# Side-chain chemistry at an antibody interface with an ECF-type sigma factor

A surface that mixes exposed hydrocarbon with charges of both signs poses a particular problem: a binder must cover the nonpolar groups without stranding the charged ones away from water. The site considered here, a largely helical face of an ECF-type sigma factor from Sphingomonadaceae, was of this kind, and the binder was an antibody Fv. All structures and binding effects described below were computed, not measured.

Target sequence: MNDSHDPALLERLEDALLRLPRIQRDIFLAVRLDALSYGEIAERTGLTKRQVERLFAKALGNFSRNLRDPLRQRWRRWLR

Starting antibody: VH: QVQLVQSGAEVKKPGASVKVSCKASGYIFIFYLMHWVRQAPGQGLEWMGRIDAEDGTTKYAPRLQDRVTMTRDTSTSTVYMELSSLRSEDTAVYYCARNLEYIFDLYWGQGTTVTVSS VL: DVVMTQSPLSLPVTLGQPASISCKSSQSLVRSNGQTDLHWFQQRPGQSPRRLIYKVSNRASGVPDRFSGSGSGTDFTLKISRVEAEDVGVYYCMQNLELPWTFGQGTRLEIK

This is the structural model for those sequences.
């Protein structure tokens, strides 16, 4: 479990999520923060449950990669 | 738990402006869209516009786009809706409502009553 | 703008009896992926609107199974199989196929 009081860690986590494609980020947030089931997401998006699961798996993989990969490719939202 | 707490009731004269705030908590503010919807007394709901908390980009209802401005402050997790050149027909309860872009997951604030009278 | 028309606007119902609310849109609400962007909200007296049904027929979490939605294209129906006292309020259909979002005028459900 990450330490939520570390500003540098929070910034890294936030940026890793910002770098996800919007559909993947929405699914990630729906599952992890809003506690929607894959079935509920499928119903609201029109995707199949399998498609939702696959997109969530992609989101997790991309999130992990973004955390490991130094983020100098893009400026902070506020700087641009 | 998602919470949207709006500023208090306002009484305004025709021609004035009003700025309503919506303070968000219980979720990561910058990843969501904030919509504004109003409801005149005894009437239905009217969508006014939305702001993307991530980058501040806005879309407004065409009927209101000349008079409405939405802004956000990421440091306080707060969205603002300002309506100018008020008329009596702008008397309404104003709601903020949080949503995602691709997953309809709407949560409503408690509402702010704005009364426009002479 | 997509015009949403509800009927009836006032619906007095005897406790325990069914209720039915119609919503018609001025154009198809079917998105290119085949999903239909029609939703229902309930507004109890003195409260904010709350989620009821998404995408025509999908009940939101915590909504009793006596609520059901149906329809396609431009013609939609909300049904309550047996009205209870807690169901008093105003019901709105809403489309989010395109901006601006538009709502029906509302149907006021009352116990007679």
């Amino acid at each position: 479990m990450n330490d939520s009081h570390d500003p540098a860690l929070l910034e890294r986590l936030e940026d890793a999520l910002l770098r996800l494609p919007r559909i993947q980020r929405d699914i990630f947030l729906a599952v992890r923060l809003d506690a929607l089931s894959y079935g509920e997401i499928a119903e609201r998006t029109g995707l199949t449950k399998r498609q939702v699961e696959r997109l969530f798996a992609k989101a997790l993989g991309n999130f992990s990669r973004n955390l490991r990969d130094p983020l100098r490719q893009r400026w902070r939202r506020w700087l641009r | 738990q998602v919470q949207l707490v709006q500023s208090g009731a306002e009484v305004k004269k025709p021609g004035a402006s009003v700025k309503v705030s919506c303070k968000a908590s219980g979720y990561i503010f910058i990843f969501y869209l904030m919509h504004w919807v109003r409801q005149a007394p005894g009437q239905g709901l009217e969508w006014m516009g939305r702001i993307d908390a991530e980058d501040g980009t806005t879309k407004y209802a065409p009927r209101l786009q000349d008079r409405v401005t939405m802004t956000r402050d990421t440091s306080t997790s707060t969205v603002y809706m300002e309506l100018s050149s008020l008329r009596s027909e702008d008397t309404a309860v104003y709601y903020c409502a949080r949503n995602l872009e691709y997953i309809f997951d709407l949560y409503w604030g408690q509402g702010t009553t704005v009364t426009v009278s002479s | 703008d997509v015009v949403m028309t509800q009927s009836p606007l006032s619906l007095p119902v005897t406790l325990g009896q069914p209720a039915s609310i119609s919503c018609k849109s001025s154009q198809s609400l079917v998105r290119s992926n085949g999903q239909t962007d029609l939703h229902w909200f309930q507004q109890r007296p003195g409260q904010s609107p709350r989620r009821l049904i998404y995408k025509v027929s999908n009940r939101a979490s915590g909504v009793p199974d006596r609520f059901s939605g149906s329809g396609s294209g431009t013609d939609f129906t909300l049904k309550i199989s047996r009205v209870e006292a807690e169901d008093v309020g105003v019901y709105y259909c809403m489309q989010n196929l395109e901006l601006p979002w538009t709502f029906g005028q509302g149907t006021r459900l009352e116990i007679k």

Numbering runs sequentially along each chain rather than following an antibody scheme. Antibody residues are marked heavy or light, and each mutant was made from, and compared with, the current lead.

In the starting model, CDR-H1 lay against target L17, L18, L29 and L33, while acidic residues of CDR-H2 paired with target R22 and R25. CDR-H3 covered the area around target D26, and the light chain met the stretch from target E43 to G46.

## The heavy-chain loops and their light-chain neighbours

Under heavy N99S, predicted affinity for the target went up. Neither side chain made a steady target contact from this CDR-H3 position, although heavy D105 no longer sat near the like charge of target D34. Serine may have adjusted the loop, but no direct contact explained the gain. The mutant became the current lead.

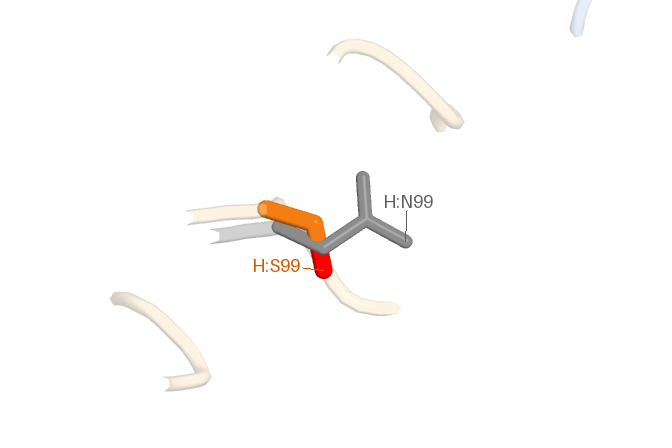
Heavy N99S, with the old side chain in gray and the new in orange; target residues, blue in these close-ups, are too distant to appear here. The close-ups each come from a single predicted structure, whose polar contacts are dashed; a bond that most other predictions lack is treated as absent in the text.

For heavy F31L with light Q35T and K55R, the computed verdict on binding was favorable. In CDR-H1, leucine kept the phenylalanine's contacts with target L17, L18 and L29 but, in this model, not those with E14 and R25. Light T35 still rested on target G46, while light R55 lay against target R44 and T45 where lysine had met E43 and R44. Leucine plausibly suited the aliphatic patch, though its contribution was not isolated. All three mutations were carried forward.

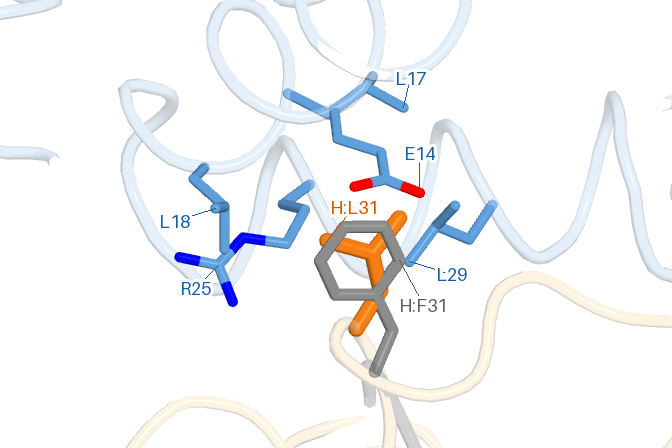
Heavy F31L beside target E14, L17, L18, R25 and L29.

The calculation for heavy E54M and I103Y with light T35F gave much weaker binding. No reliable bound arrangement emerged, so the new contacts were unknown. In the current lead, heavy E54 formed a salt bridge with target R25, heavy I103 fitted among target D26, I27, R44 and T45, and light T35 touched target G46. Lost charge pairing or crowding by the rings could have been responsible, and the mutant was set aside.

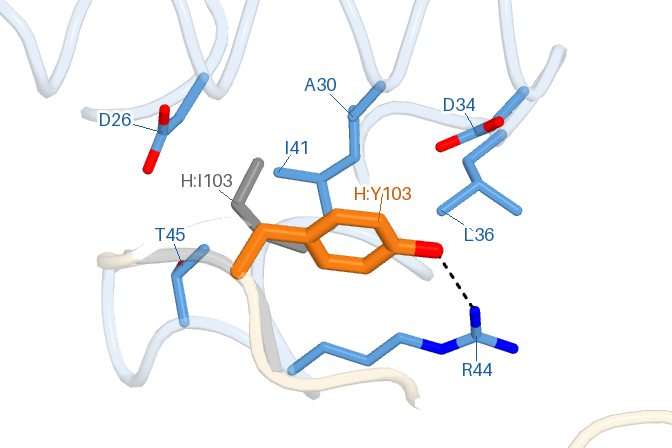
Heavy I103Y among target residues including D26, A30, I41, R44 and T45.

Predicted binding by the light E98Q mutant resembled that of the current lead. This CDR-L3 position had no lasting contact with the target as either acid or amide, consistent with its charge mattering little. The mutation was not kept.

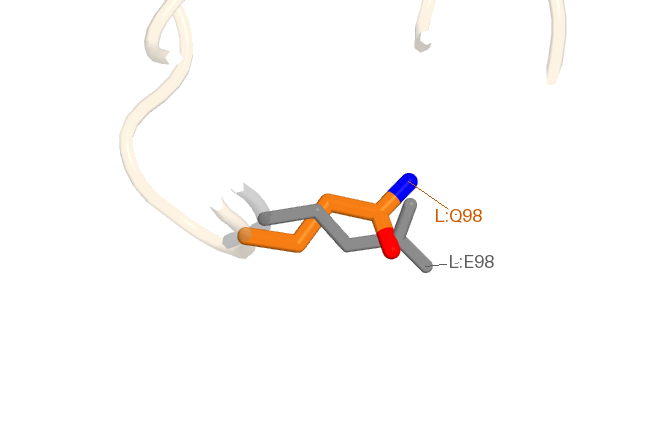
Light E98Q, with no target residue near enough to be drawn.

In the model, binding after heavy E54F and I103W with light R55T moved sharply downward. Again the antibody could not be placed with confidence. The mutations removed the acid facing target R25, put a bulky indole in place of isoleucine in CDR-H3, and shortened the side chain that had lain on target R44 and T45. Suspicion fell on heavy positions 54 and 103, altered in both poorly placed mutants, but their effects could not be separated. The current lead stood.

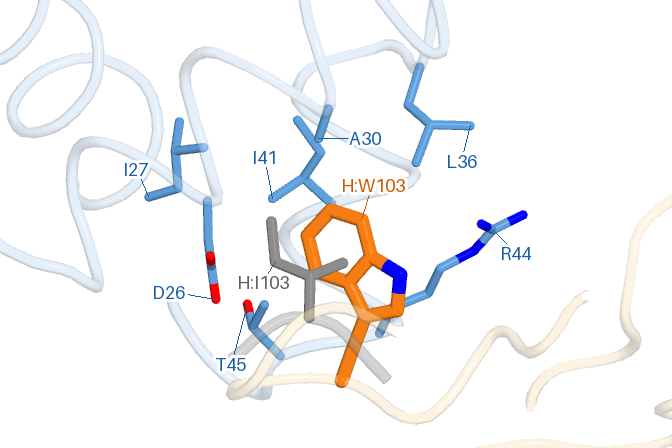
Heavy I103W among target residues including D26, I27, I41, R44 and T45.

## CDR-H1 and CDR-L2 on the flanks

Heavy I28F with heavy L33I was read as a probable gain in affinity. At heavy position 28, phenylalanine retained the contacts with target E14 and L33 and also reached L17. Heavy residue 33 only grazed target R22 before and after. Wider coverage of the nonpolar patch by the ring seemed the likelier explanation, although neither mutation was tested alone. Both entered the current lead.

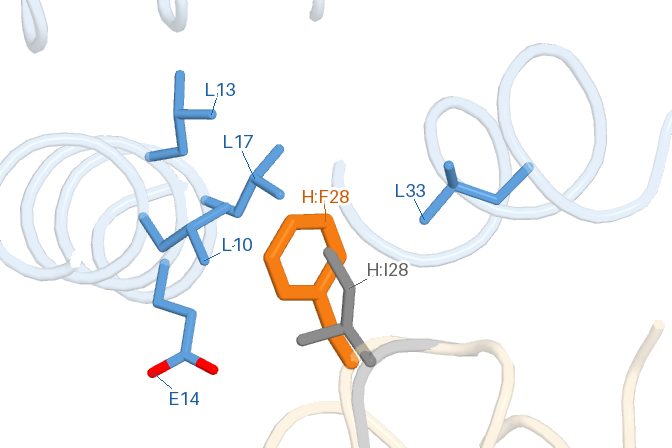
Heavy I28F beside target L10, L13, E14, L17 and L33.

Under the reversion light R55K, modelled affinity held steady. Arginine in the current lead lay against target E43 and hydrogen-bonded to the backbone of A42 and E43; lysine moved both kinds of contact to target R44. Either long cation apparently served at this helix end. Among other shifts, heavy D105 again approached target D34, a caution against giving that repulsion much weight. Arginine was retained.

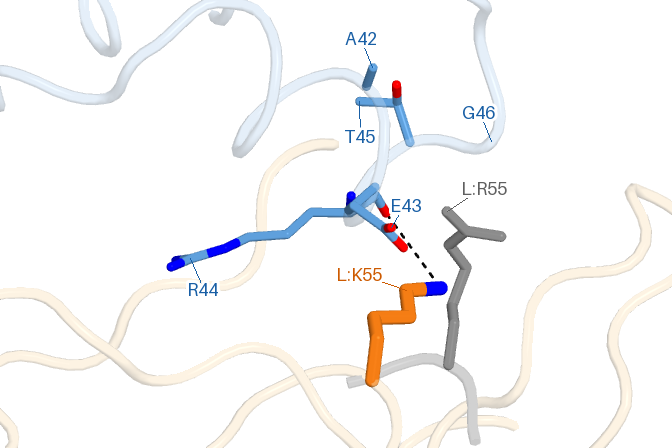
Light R55K beside target A42 through G46.

## CDR-H3, CDR-H2 and the charged centre

For heavy L100I with heavy F104N, the predicted verdict was strongly unfavorable. Isoleucine touched target D26, L29 and A30 as leucine had, while asparagine lost the phenylalanine's marginal contact with target R44. Neighbouring residues changed more: target D26 lost its backbone hydrogen bond from heavy E101 and its contact with heavy I103, and heavy Y32 no longer bonded to target D34. New contacts, including a salt bridge from heavy E101 to target R22, did not compensate. Either mutation may have distorted CDR-H3, and neither was kept.

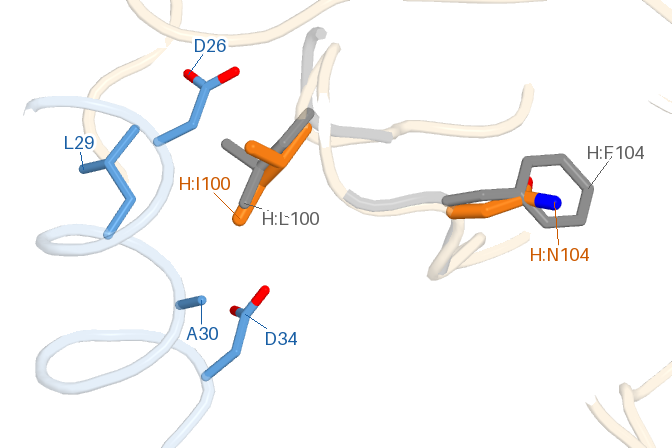
Heavy L100I and F104N with target D26, L29, A30 and D34.

The calculation for heavy D52Y with heavy Y102I gave weaker binding. Heavy D52 in CDR-H2 had formed a salt bridge with target R22, which tyrosine merely brushed. Heavy I102 preserved the contacts with target R22 and I23 and the backbone hydrogen bond to D26. The lost ion pair was thus the more evident candidate, even though heavy E101 now paired with target R22. The current lead was unchanged.

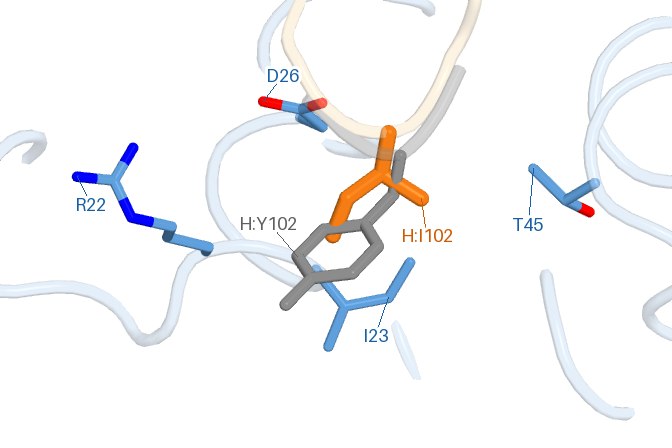
Heavy Y102I beside target R22, I23, D26 and T45.

With heavy D52W and E54V and light R55I, predicted binding trailed far behind that of the current lead. Valine still touched target L18, but tryptophan scarcely met R22, and the CDR-H2 salt bridges to target R22 and R25 were gone. Light I55 lay on target R44, without the arginine's hydrogen bonds to the target backbone. Nonpolar side chains appeared to be poor substitutes for these polar partners, and the mutant was discarded.

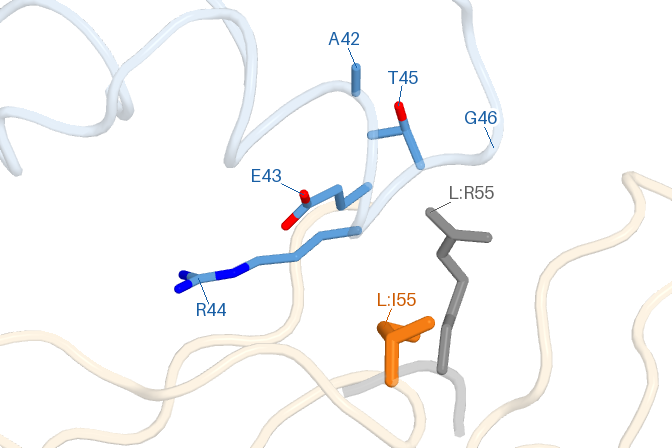
Light R55I beside target A42 through G46.

According to the model, binding after heavy Y102D alone moved steeply downward. Aspartate kept the backbone hydrogen bond to target D26 and the contact with I23, but lost the contact with R22 and brought a negative charge close to D26. Repulsion and reduced packing probably both contributed, which would fit the milder decline of the mutant carrying uncharged isoleucine here. Tyrosine stayed.

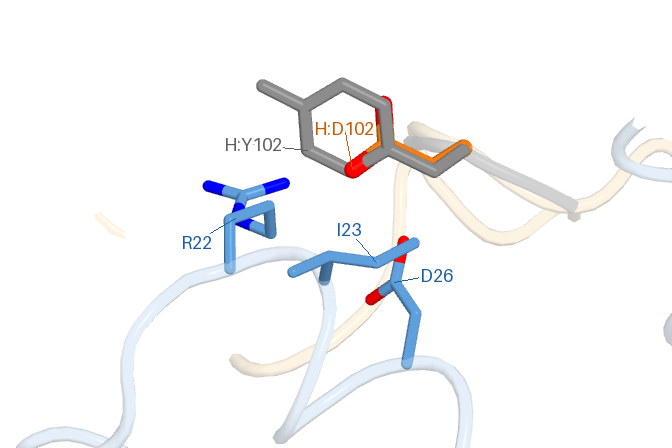
Heavy Y102D beside target R22, I23 and D26.

Heavy L100R was read as a large predicted loss of affinity. Arginine still touched target D26 and A30 and gained a salt bridge to D34, but it gave up target L29, and the hydrogen bond from heavy Y32 to target D34 disappeared. Since heavy R98 already paired with that aspartate, another cation may not have repaid the cost of leaving water for a partly nonpolar site. Leucine was retained.

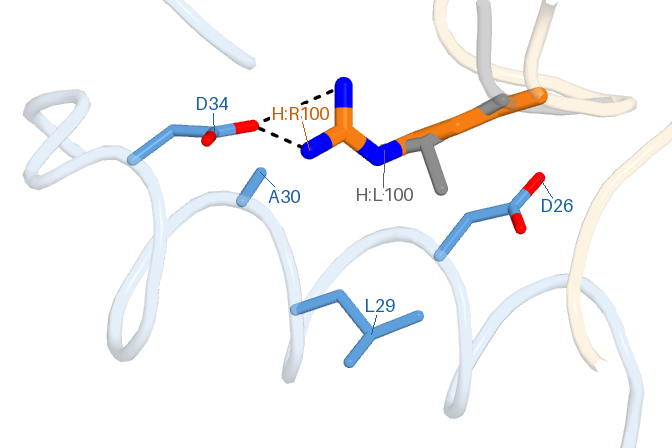
Heavy L100R beside target D26, L29, A30 and D34.

## Around target R44 and across the interface

Under light A60P, expected affinity stayed about level. Alanine and proline alike made only glancing contact with target R44 from CDR-L2, so the more rigid residue seemed to be tolerated without adding anything. It was not adopted.

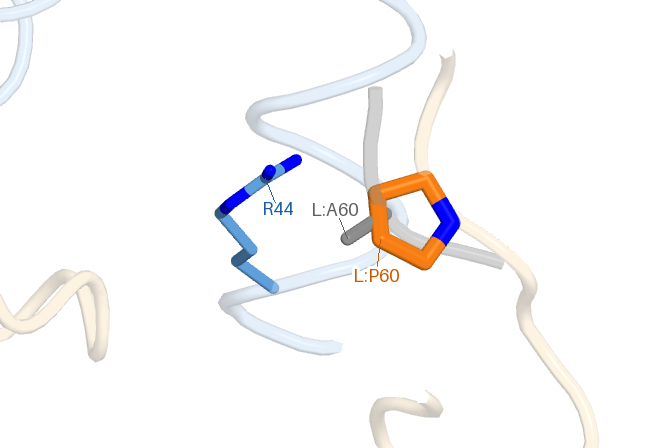
Light A60P near target R44.

For heavy L31I with light Y54N and N58S, the computed verdict was markedly unfavorable. Heavy I31 lost target L18 while gaining a backbone hydrogen bond to R22. In the light framework, asparagine hardly reached target R44, against which tyrosine had rested, whereas light S58 added hydrogen bonds to target E43 and R44. Heavy Y32, heavy L100 and light R55 also lost contacts. The new hydrogen bonds apparently could not offset these losses, and the current lead remained.

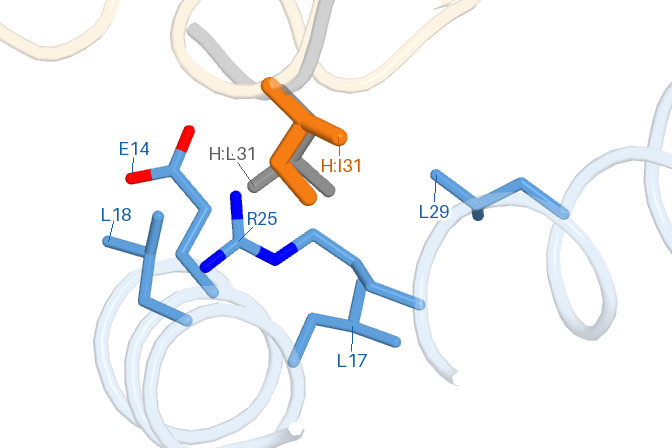
Heavy L31I beside target E14, L17, L18, R25 and L29.

The calculation for heavy Y102S, I103H and D105Y gave far weaker binding, with no trustworthy model of the complex. In the current lead, heavy Y102 covered target R22 and I23, heavy I103 touched target D26, I27 and R44, and heavy D105 formed a salt bridge with R44. Changing size, polarity and charge together plausibly undid the fit of CDR-H3, though no single mutation could be blamed. None was kept.

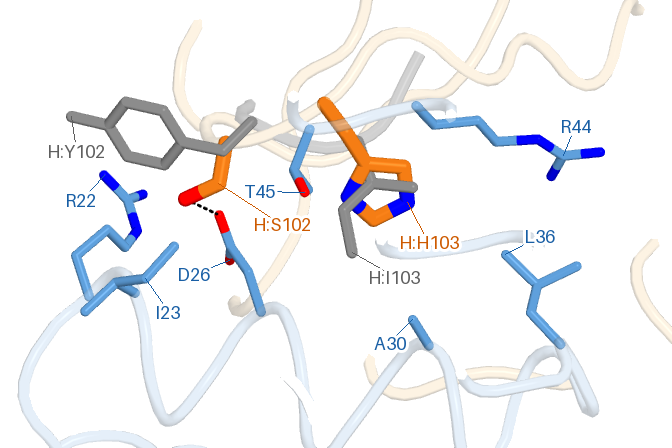
Heavy I103H and Y102S with target residues including R22, I23, D26 and R44.

## What the site asked of a binder

The best design overall carried heavy I28F, F31L, L33I and N99S with light Q35T and K55R. It was predicted to bind far better than the starting antibody, although its interface was modelled with only moderate confidence.

Final antibody: VH: QVQLVQSGAEVKKPGASVKVSCKASGYFFILYIMHWVRQAPGQGLEWMGRIDAEDGTTKYAPRLQDRVTMTRDTSTSTVYMELSSLRSEDTAVYYCARSLEYIFDLYWGQGTTVTVSS VL: DVVMTQSPLSLPVTLGQPASISCKSSQSLVRSNGTTDLHWFQQRPGQSPRRLIYRVSNRASGVPDRFSGSGSGTDFTLKISRVEAEDVGVYYCMQNLELPWTFGQGTRLEIK

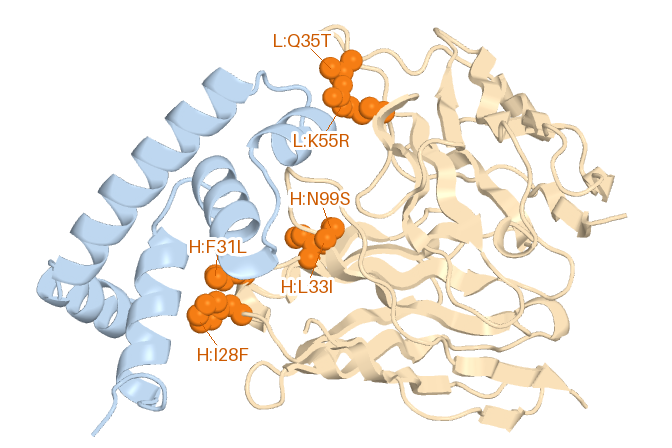
The final complex, with the target in pale blue, the antibody in pale orange and the side chains that differ from the start as orange spheres.

The predictions favored nonpolar cover for the target's leucine patch, supplied by phenylalanine at heavy 28 and leucine at heavy 31. In CDR-H3 they favored serine at heavy 99, with heavy L100, Y102 and I103 surrounding target D26 and the loop backbone providing its hydrogen bonds. The preferred design also matched charges, setting heavy D52 and E54 against the target's R22 and R25 pair, heavy R98 against target D34, and heavy D105 against target R44. On the light chain it kept Y54 against target R44, and position 55 accepted arginine or lysine.

The clearest things to avoid, each tested alone, were arginine at heavy 100 and aspartate at heavy 102. Combined mutants argued more tentatively against removing the CDR-H2 acids, placing rings at heavy 103, or trading close packing for extra hydrogen bonds.